Biochemist: The target is human lymphocyte antigen 86: GGGGKAWPTHVVCSDSGLEVLYQSCDPLQDFGFSVEKCSKQLKSNINIRFGIILREDIKELFLDLALMSQGSSVLNFSYPICEAALPKFSFCGRRKGEQIYYAGPVNNPEFTIPQGEYQVLLELYTEKRSTVACANATIMCS

The starting design is an antibody Fv: VH: QVQLVQSGAEVKKPGASVKVSCKAFGYTFTLYFMHWVRQAPGQGLEWVGWIKINSGRTRYAQKFQGRVTMTRDTSISTAYMELSRLRSDDTAVYYCARELKVGIYALGSWGQGTMVTVSS VL: DIQMTQSPSSVSASVGDRVTIACQASQYIDLRLNWYQQRPGKAPQLLIYAASYLHSGVPSRFSGSGSGTDFTLTINSLQPEDFATYYCQQYDDIPWTFGGGTKLEIK

Predicted starting complex, target first:
């Protein structure tokens, strides 16, 4: 087996003055993601859908997110999603080969997206430095 | 361009500690993991551990657990590796190395190496 | 720990030759393998990541193949600057581990 081509760019939002696109940056797999409503005026606790096949067990799982504007990092965020002793989501503790599908809210505040172009680098990774999901996203808000 | 510049060679006695620095240039320091890899004279490469720069989260190879501490100072874009209770078999060149890109787990940029010599 | 076994440990070859270096993992690692080149007195440099992806700036005469446990680095039309030691490295589990290296001597 050789390496594959780059993963396709997926559209999350494409109207109402908000364009959100993403592409997997994990050379081993793609993944699915969507939001229920696309709005520049982001409501609290928005509903998402997320789907991926695990290539690793999930004992600990961390989310790193970097928001970039004009090539510079504006915000860096790191959050433990799964901790071995504290199951926060139903998918925590799942094993290699299992499918994760999450449909439900995330814990976000109300927020109005300012006009502009943003890049988001997002990575979910385990304690072994194995990627569960990796995304390069572009947000264009006009 | 990415550049990692390490501190100079160190000579230490058994039982001492050493702290090697790695100053980063040419990229957003907080976006990446930094790894430390060592190479004893005439030997192959040995992974010591990683630090995620923005959070400070670390993982170490089990053989170094309890003796190694990896830290960083984001205000000066510098990563550190401290190894304590040194023994003669810790004599090696110690490299810092940055992952190639977010999501790509290959060591794309390396420092020049720091020779640490442990002798009585 | 995942053990990485490289063969051969050394090889002599002439400019223009094709050289193949093998790397075997002690357990299944999917495509989670990188290759590095180290010239004498220098830090290692990345050649190939994820078994077969050529790093930017690396000449096309280098290629990688394999999956699971058996991997190969191939250098087509060997050049004088290819005199170096080559290492495979897995990232499937911590500690990340390297092969013992293959020293390429150009004759």
């Amino acid at each position: 087996g050789g390496g594959g081509k780059a993963w396709p760019t997926h559209v999350v939002c494409s109207d109402s003055g908000l364009e959100v696109l993403y592409q997997s940056c994990d050379p081993l797999q793609d993944f699915g993601f969507s939001v229920e409503k696309c709005s520049k005026q982001l409501k609290s606790n928005i509903n998402i859908r997320f789907g991926i096949i695990l290539r690793e067990d999930i004992k600990e799982l961390f989310l790193d997110l970097a928001l970039m504007s004009q090539g510079s990092s504006v915000l860096n965020f790191s959050y433990p999603i799964c901790e071995a002793a504290l199951p926060k989501f139903s998918f925590c503790g799942r094993r290699k080969g299992e499918q994760i599908y999450y449909a439900g809210p995330v814990n976000n505040p109300e927020f109005t997206i300012p006009q502009g172009e943003y890049q988001v680098l997002l990575e979910l990774y385990t304690e072994k430095r194995s990627t569960v999901a990796c995304a390069n996203a572009t947000i264009m808000c006009s | 361009q990415v550049q990692l510049v390490q501190s100079g060679a160190e000579v230490k006695k058994p039982g001492a500690s050493v702290k090697v620095s790695c100053k980063a240039f040419g990229y957003t320091f907080t976006l990446y993991f930094m790894h430390w890899v060592r190479q004893a004279p005439g030997q192959g490469l040995e992974w010591v551990g990683w630090i995620k720069i923005n959070s400070g989260r670390t993982r170490y190879a089990q053989k170094f657990q309890g003796r190694v501490t990896m830290t960083r100072d984001t205000s000066i874009s510098t990563a550190y590796m401290e190894l304590s209770r040194l023994r003669s078999d810790d004599t090696a060149v110690y490299y810092c190395a940055r992952e190639l890109k977010v999501g790509i787990y290959a060591l794309g940029s390396w420092g020049q190496g720091t020779m640490v010599t442990v002798s009585s | 720990d995942i053990q990485m076994t490289q063969s051969p440990s050394s090889v002599s070859a002439s400019v223009g030759d094709r050289v193949t270096i093998a790397c075997q993992a002690s357990q299944y690692i999917d495509l989670r393998l990188n290759w590095y080149q180290q010239r004498p007195g220098k830090a290692p440099q990345l050649l190939i990541y994820a078994a077969s992806y050529l790093h930017s700036g690396v000449p096309s005469r280098f290629s990688g193949s394999g999956s699971g446990t058996d991997f190969t680095l191939t250098i087509n039309s060997l050049q004088p600057e290819d005199f170096a030691t080559y290492y495979c490295q897995q990232y499937d589990d911590i500690p990340w581990t390297f092969g013992g290296g293959t020293k390429l001597e150009i004759k």

How does it sit?

Structural biologist: Every structure and binding effect here is computed, not measured. Numbering runs sequentially along each chain. Target R129 lies among heavy F33, W50 and Y105 and light W96, and forms a salt bridge with heavy E99. Heavy K52 and R59 pair with target D64 and E60. The light chain covers target P27, L28 and K128, while light D30 pairs with target R55.

Biochemist: Light L31 rests against target L28. Would light L31E be a step backward?

Structural biologist: No, the prediction is more like standing still, so the start remains the incumbent, our best so far. Glutamate still leans on target L28, perhaps through its carbon stem, although light D30 loses its salt bridge.

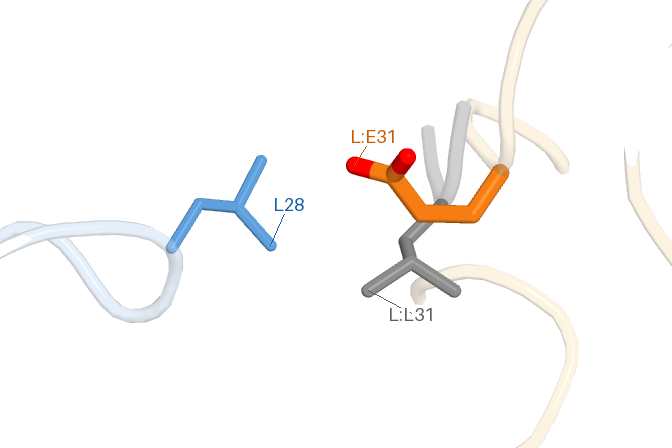
Light L31E beside target L28, with the old side chain gray, the new one orange and the target blue. Each close-up shows one of several predicted models, with close polar atoms joined by dashes; the text goes by what most predictions agree on, which may be fewer bonds.

Biochemist: Heavy F33 touches target Y125 and R129, heavy R57 touches target F62, and light R32 touches target L28 near the like-charged R55. Suppose heavy F33L, heavy R57D and light R32M go in. What happens?

Structural biologist: Predicted binding weakens. The variant has no reliable pose, so contacts cannot tell us which mutation is responsible.

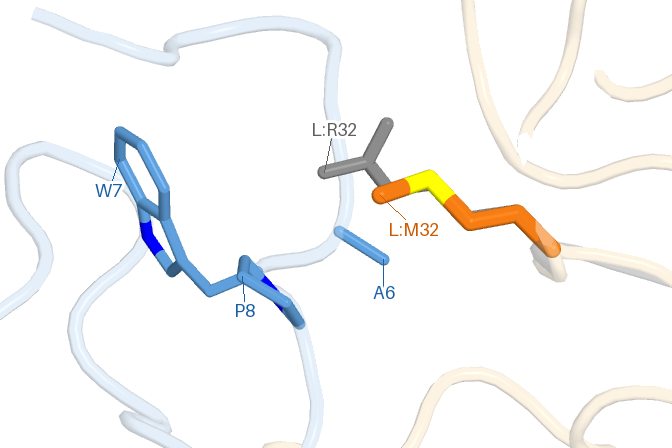
Light R32M with target A6, W7 and P8, the old binder overlaid on the new pose.

Biochemist: Heavy K52 pairs with target D64, and light Y53 lies against target G3 and P27. Would heavy K52Y with light Y53Q be a gain or a loss?

Structural biologist: A predicted loss. The placement is uncertain, though removing a salt bridge or an aromatic surface could each be costly.

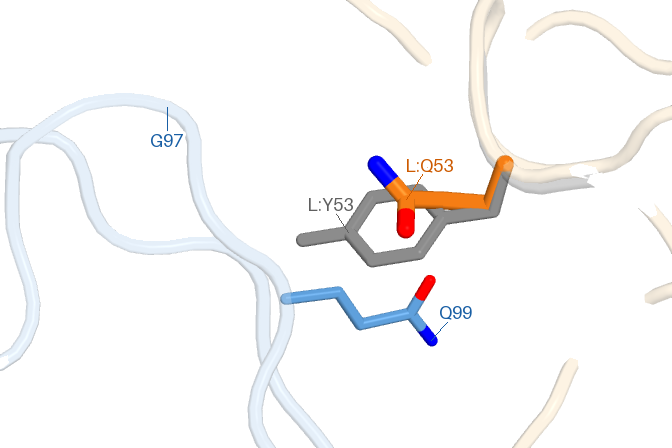
Light Y53Q with target G97 and Q99, the old binder overlaid on the new pose.

Biochemist: Heavy K101 has no lasting contact, light L31 touches target L28, and light D92 grazes target K128 and S130. Do heavy K101E, light L31G and light D92Y make the binder stickier?

Structural biologist: Yes, far stickier in the prediction, and this variant becomes the incumbent. Heavy E101 has no steady partner, light G31 grazes target L28, and light Y92 brushes target R55, E56, K96, K128 and S130. Elsewhere, light Y28 meets target K96, and heavy N54 meets target N76. Removing an acid near target E56 may help, but no mutation is isolated.

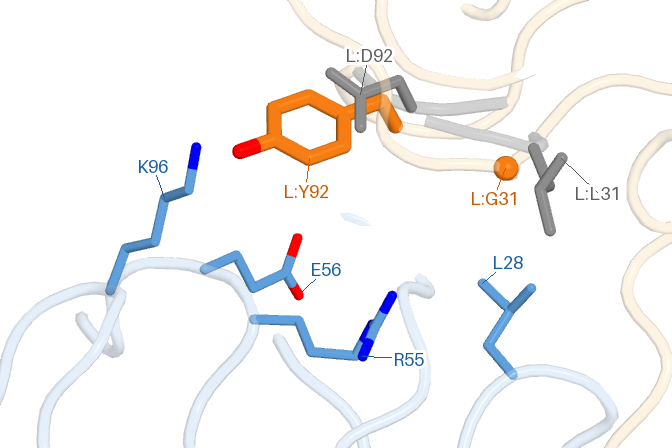
Light D92Y and L31G with target L28, R55, E56 and K96.

Biochemist: Heavy F33 still sits against target Y125 and R129. Would heavy F33Q be a step backward?

Structural biologist: Yes, computed binding worsens sharply. Glutamine loses target Y125 and scarcely reaches R129, suggesting that this spot needs a nonpolar surface.

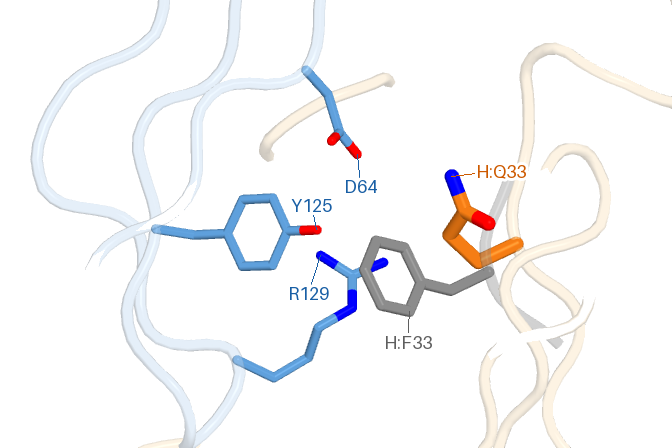
Heavy F33Q with target D64, Y125 and R129.

Biochemist: Suppose that ring changes through heavy F33M, alongside light Y92N at the loosely touching tyrosine and light D93E, where aspartate meets target K128. What happens?

Structural biologist: Little change is expected, and the incumbent stays. Heavy M33 keeps contact with target R129, light N92 grazes target S130, and light E93 gains a salt bridge to target K128. Methionine may partly replace the ring, though gains could be masking losses.

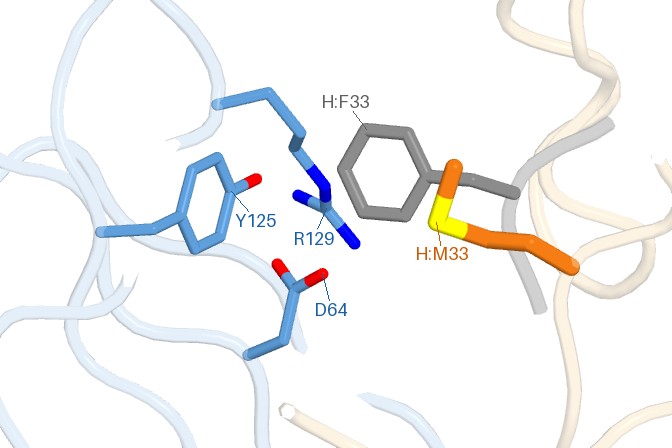
Heavy F33M with target D64, Y125 and R129.

Biochemist: Light G31 grazes target L28, and light Y92 brushes the patch around target E56. Would light G31E with Y92D be a gain or a loss?

Structural biologist: A large predicted loss, with no dependable pose. Added negative charge near target E56 might be the trouble, but that is conjecture.

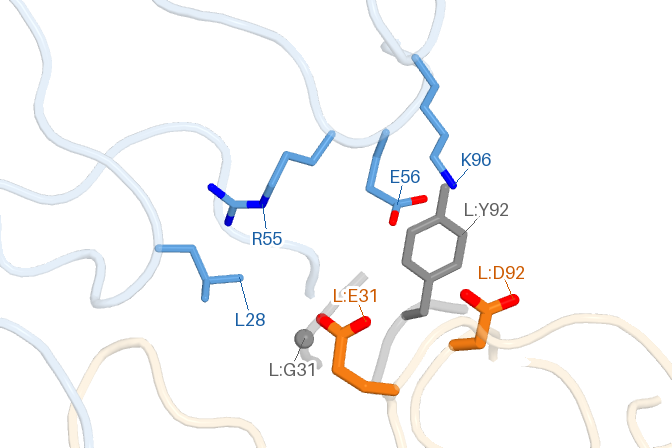
Light Y92D and G31E with target L28, R55, E56 and K96.

Biochemist: Heavy N54 touches target N76, and heavy V102 touches target L121 and E123. Do heavy N54E and V102L, together with light Y92D, make it stickier?

Structural biologist: No, less sticky as modelled. Heavy E54 shifts to target F77 and S78, and heavy L102 adds target C134. However, light D92 sits near target E56, and light Y28 loses target K96. Repulsion between those acids plausibly contributes.

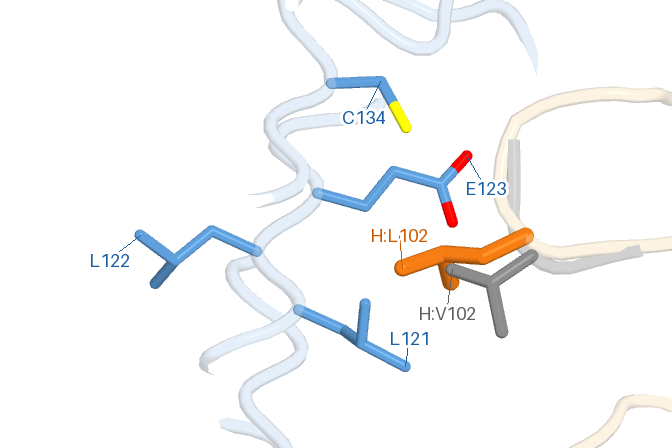
Heavy V102L with target L121, L122, E123 and C134.

Biochemist: Heavy Y105 hydrogen-bonds to target E123, R129 and T131, and also touches S130. Would heavy Y105Q be a step backward?

Structural biologist: No, a large predicted step forward, giving a new incumbent. Glutamine keeps the contact with target R129 and a hydrogen bond to T131, while heavy E99 and K52 settle against target R129 and D64. Position 105 itself touches less, so the slimmer side chain may let its neighbors seat better.

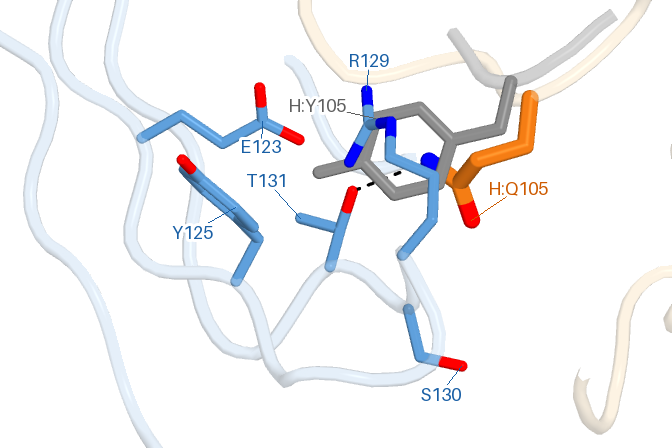
Heavy Y105Q with target E123, Y125, R129, S130 and T131.

Biochemist: Light Y49, in the framework, has no stable target contact. Suppose light Y49H is introduced. What happens to binding?

Structural biologist: Hardly any change is predicted, so tyrosine stays. Histidine only skims target G2, probably too peripheral a contact to matter.

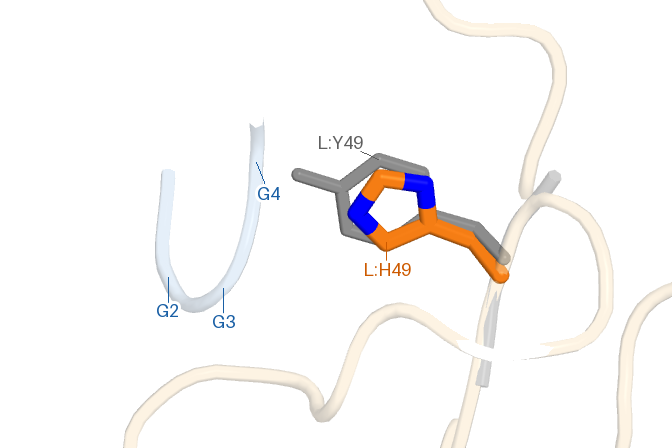
Light Y49H with target G2, G3 and G4.

Biochemist: Heavy V102 now grazes target C25, L121, E123 and C134, heavy Q105 holds target R129 and T131, and light Y53 touches target G4 and K5. Would heavy V102I, heavy Q105A and light Y53T be a gain or a loss?

Structural biologist: Neither, by computation, and the incumbent holds. Isoleucine grazes the same residues, alanine still meets target R129, and threonine has no steady contact. This suggests heavy 105 does not require bulk.

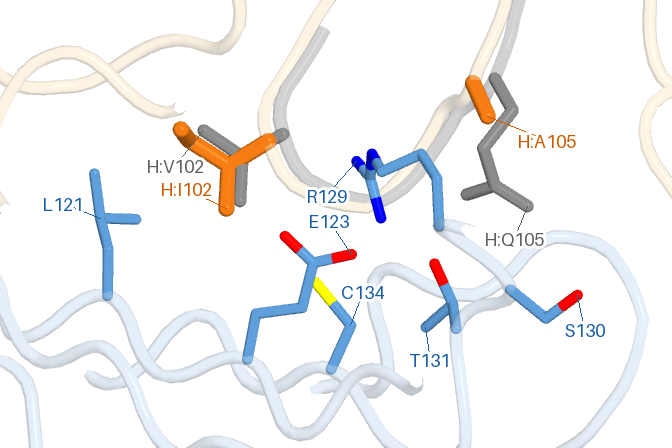
Heavy V102I and Q105A with target L121, E123, R129, S130, T131 and C134.

Biochemist: Heavy T30 skims target N76, and the backbone of heavy G103 hydrogen-bonds to target T131. Do heavy T30N and G103Y make it stickier?

Structural biologist: No, it is predicted to be far less sticky. Asparagine only brushes target S73 and N76. Tyrosine lands on target C25 and P27, but the backbone bond disappears and heavy I104 loses target P27. The ring may displace the loop, though the mutations are not separated.

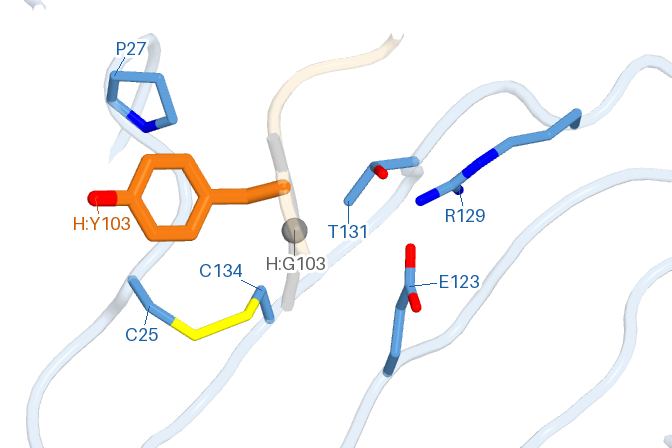
Heavy G103Y with target C25, P27, E123, R129, T131 and C134.

Biochemist: Heavy R57 lies on target F62 and hydrogen-bonds to target Y125, while light D30 pairs with target R55. Would heavy R57Y with light D30V be a step backward?

Structural biologist: Yes, modelled binding worsens. Tyrosine keeps target F62 but drops the hydrogen bond, and valine hardly reaches target R55. Either lost polar interaction could explain it.

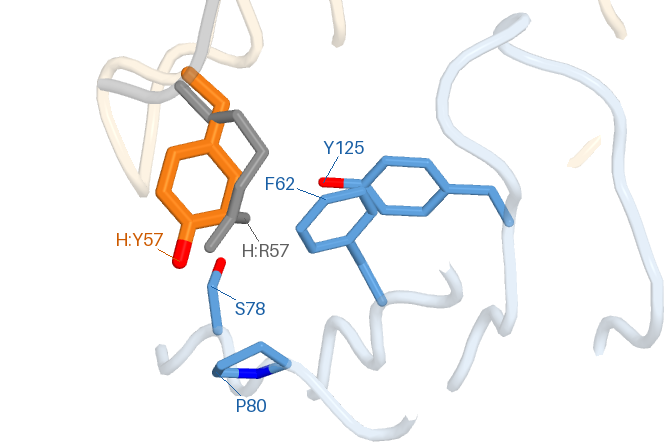
Heavy R57Y with target F62, S78, P80 and Y125.

Biochemist: Heavy L31 rests on target M68 and L121, and light G31 now lacks a steady contact. Suppose heavy L31I and light G31E go in. What happens?

Structural biologist: Predicted binding improves slightly, making this the incumbent. Heavy I31 sits on target A66 and M68, and light E31 forms a salt bridge with target R55. The hydrophobic fit, the charge pairing or both may help.

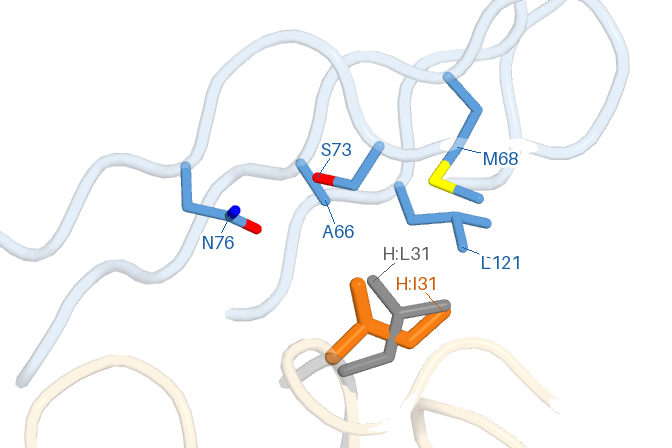
Heavy L31I with target A66, M68, S73, N76 and L121.

Biochemist: With heavy I31 on target A66 and M68, and heavy Q105 on target R129 and T131, would heavy I31F with Q105N be a gain or a loss?

Structural biologist: Neither is predicted, so the incumbent stands. Phenylalanine also reaches target S73, N76 and L121, while asparagine keeps the bonds to target T131 but leaves R129. These effects may cancel.

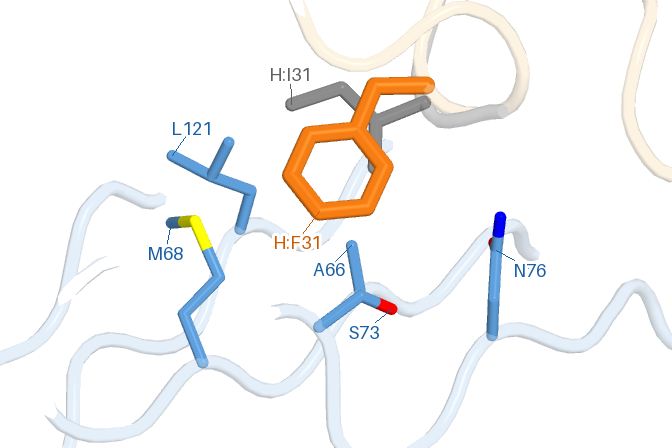
Heavy I31F with target A66, M68, S73, N76 and L121.

Biochemist: Which design comes out best?

Structural biologist: The one carrying heavy L31I, K101E and Y105Q with light L31E and D92Y. It is predicted to bind far better than the start, with a confidently modelled interface: VH: QVQLVQSGAEVKKPGASVKVSCKAFGYTFTIYFMHWVRQAPGQGLEWVGWIKINSGRTRYAQKFQGRVTMTRDTSISTAYMELSRLRSDDTAVYYCARELEVGIQALGSWGQGTMVTVSS VL: DIQMTQSPSSVSASVGDRVTIACQASQYIDERLNWYQQRPGKAPQLLIYAASYLHSGVPSRFSGSGSGTDFTLTINSLQPEDFATYYCQQYYDIPWTFGGGTKLEIK

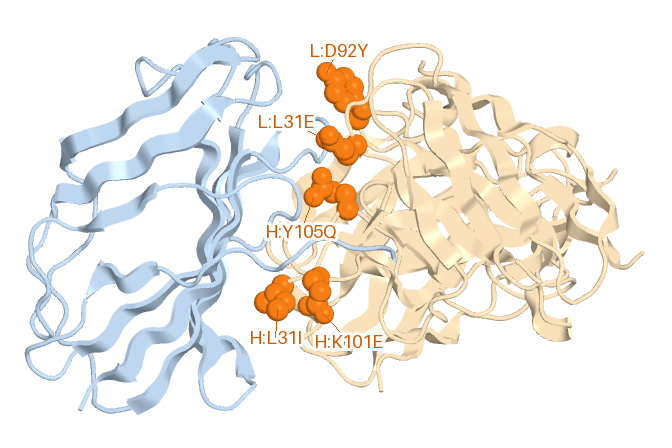
The whole final complex, with the target pale blue, the binder pale orange and side chains that differ from the start as orange spheres.

Biochemist: So what does this target want from a binder?

Structural biologist: The predictions favor enclosing target R129 with the rings of heavy F33, heavy W50 and light W96, plus the charge of heavy E99. At heavy 105, glutamine in place of tyrosine is the clearest single gain, and alanine and asparagine appear tolerated in combinations.

Around that center, they favor complementary charges: heavy K52 and R59 for target D64 and E60, light D30 and E31 for target R55, and an acid at light 93 for target K128. A hydrophobic heavy 31 suits target M68, heavy R57 spans target F62 and Y125, and heavy I104 helps cover target P27.

They argue against glutamine at heavy 33. Less certainly, since these mutations come in combinations, they also disfavor aspartate at light 92 near target E56, a bulky ring at heavy 103, and giving up the polar contacts of heavy K52, heavy R57 or light D30.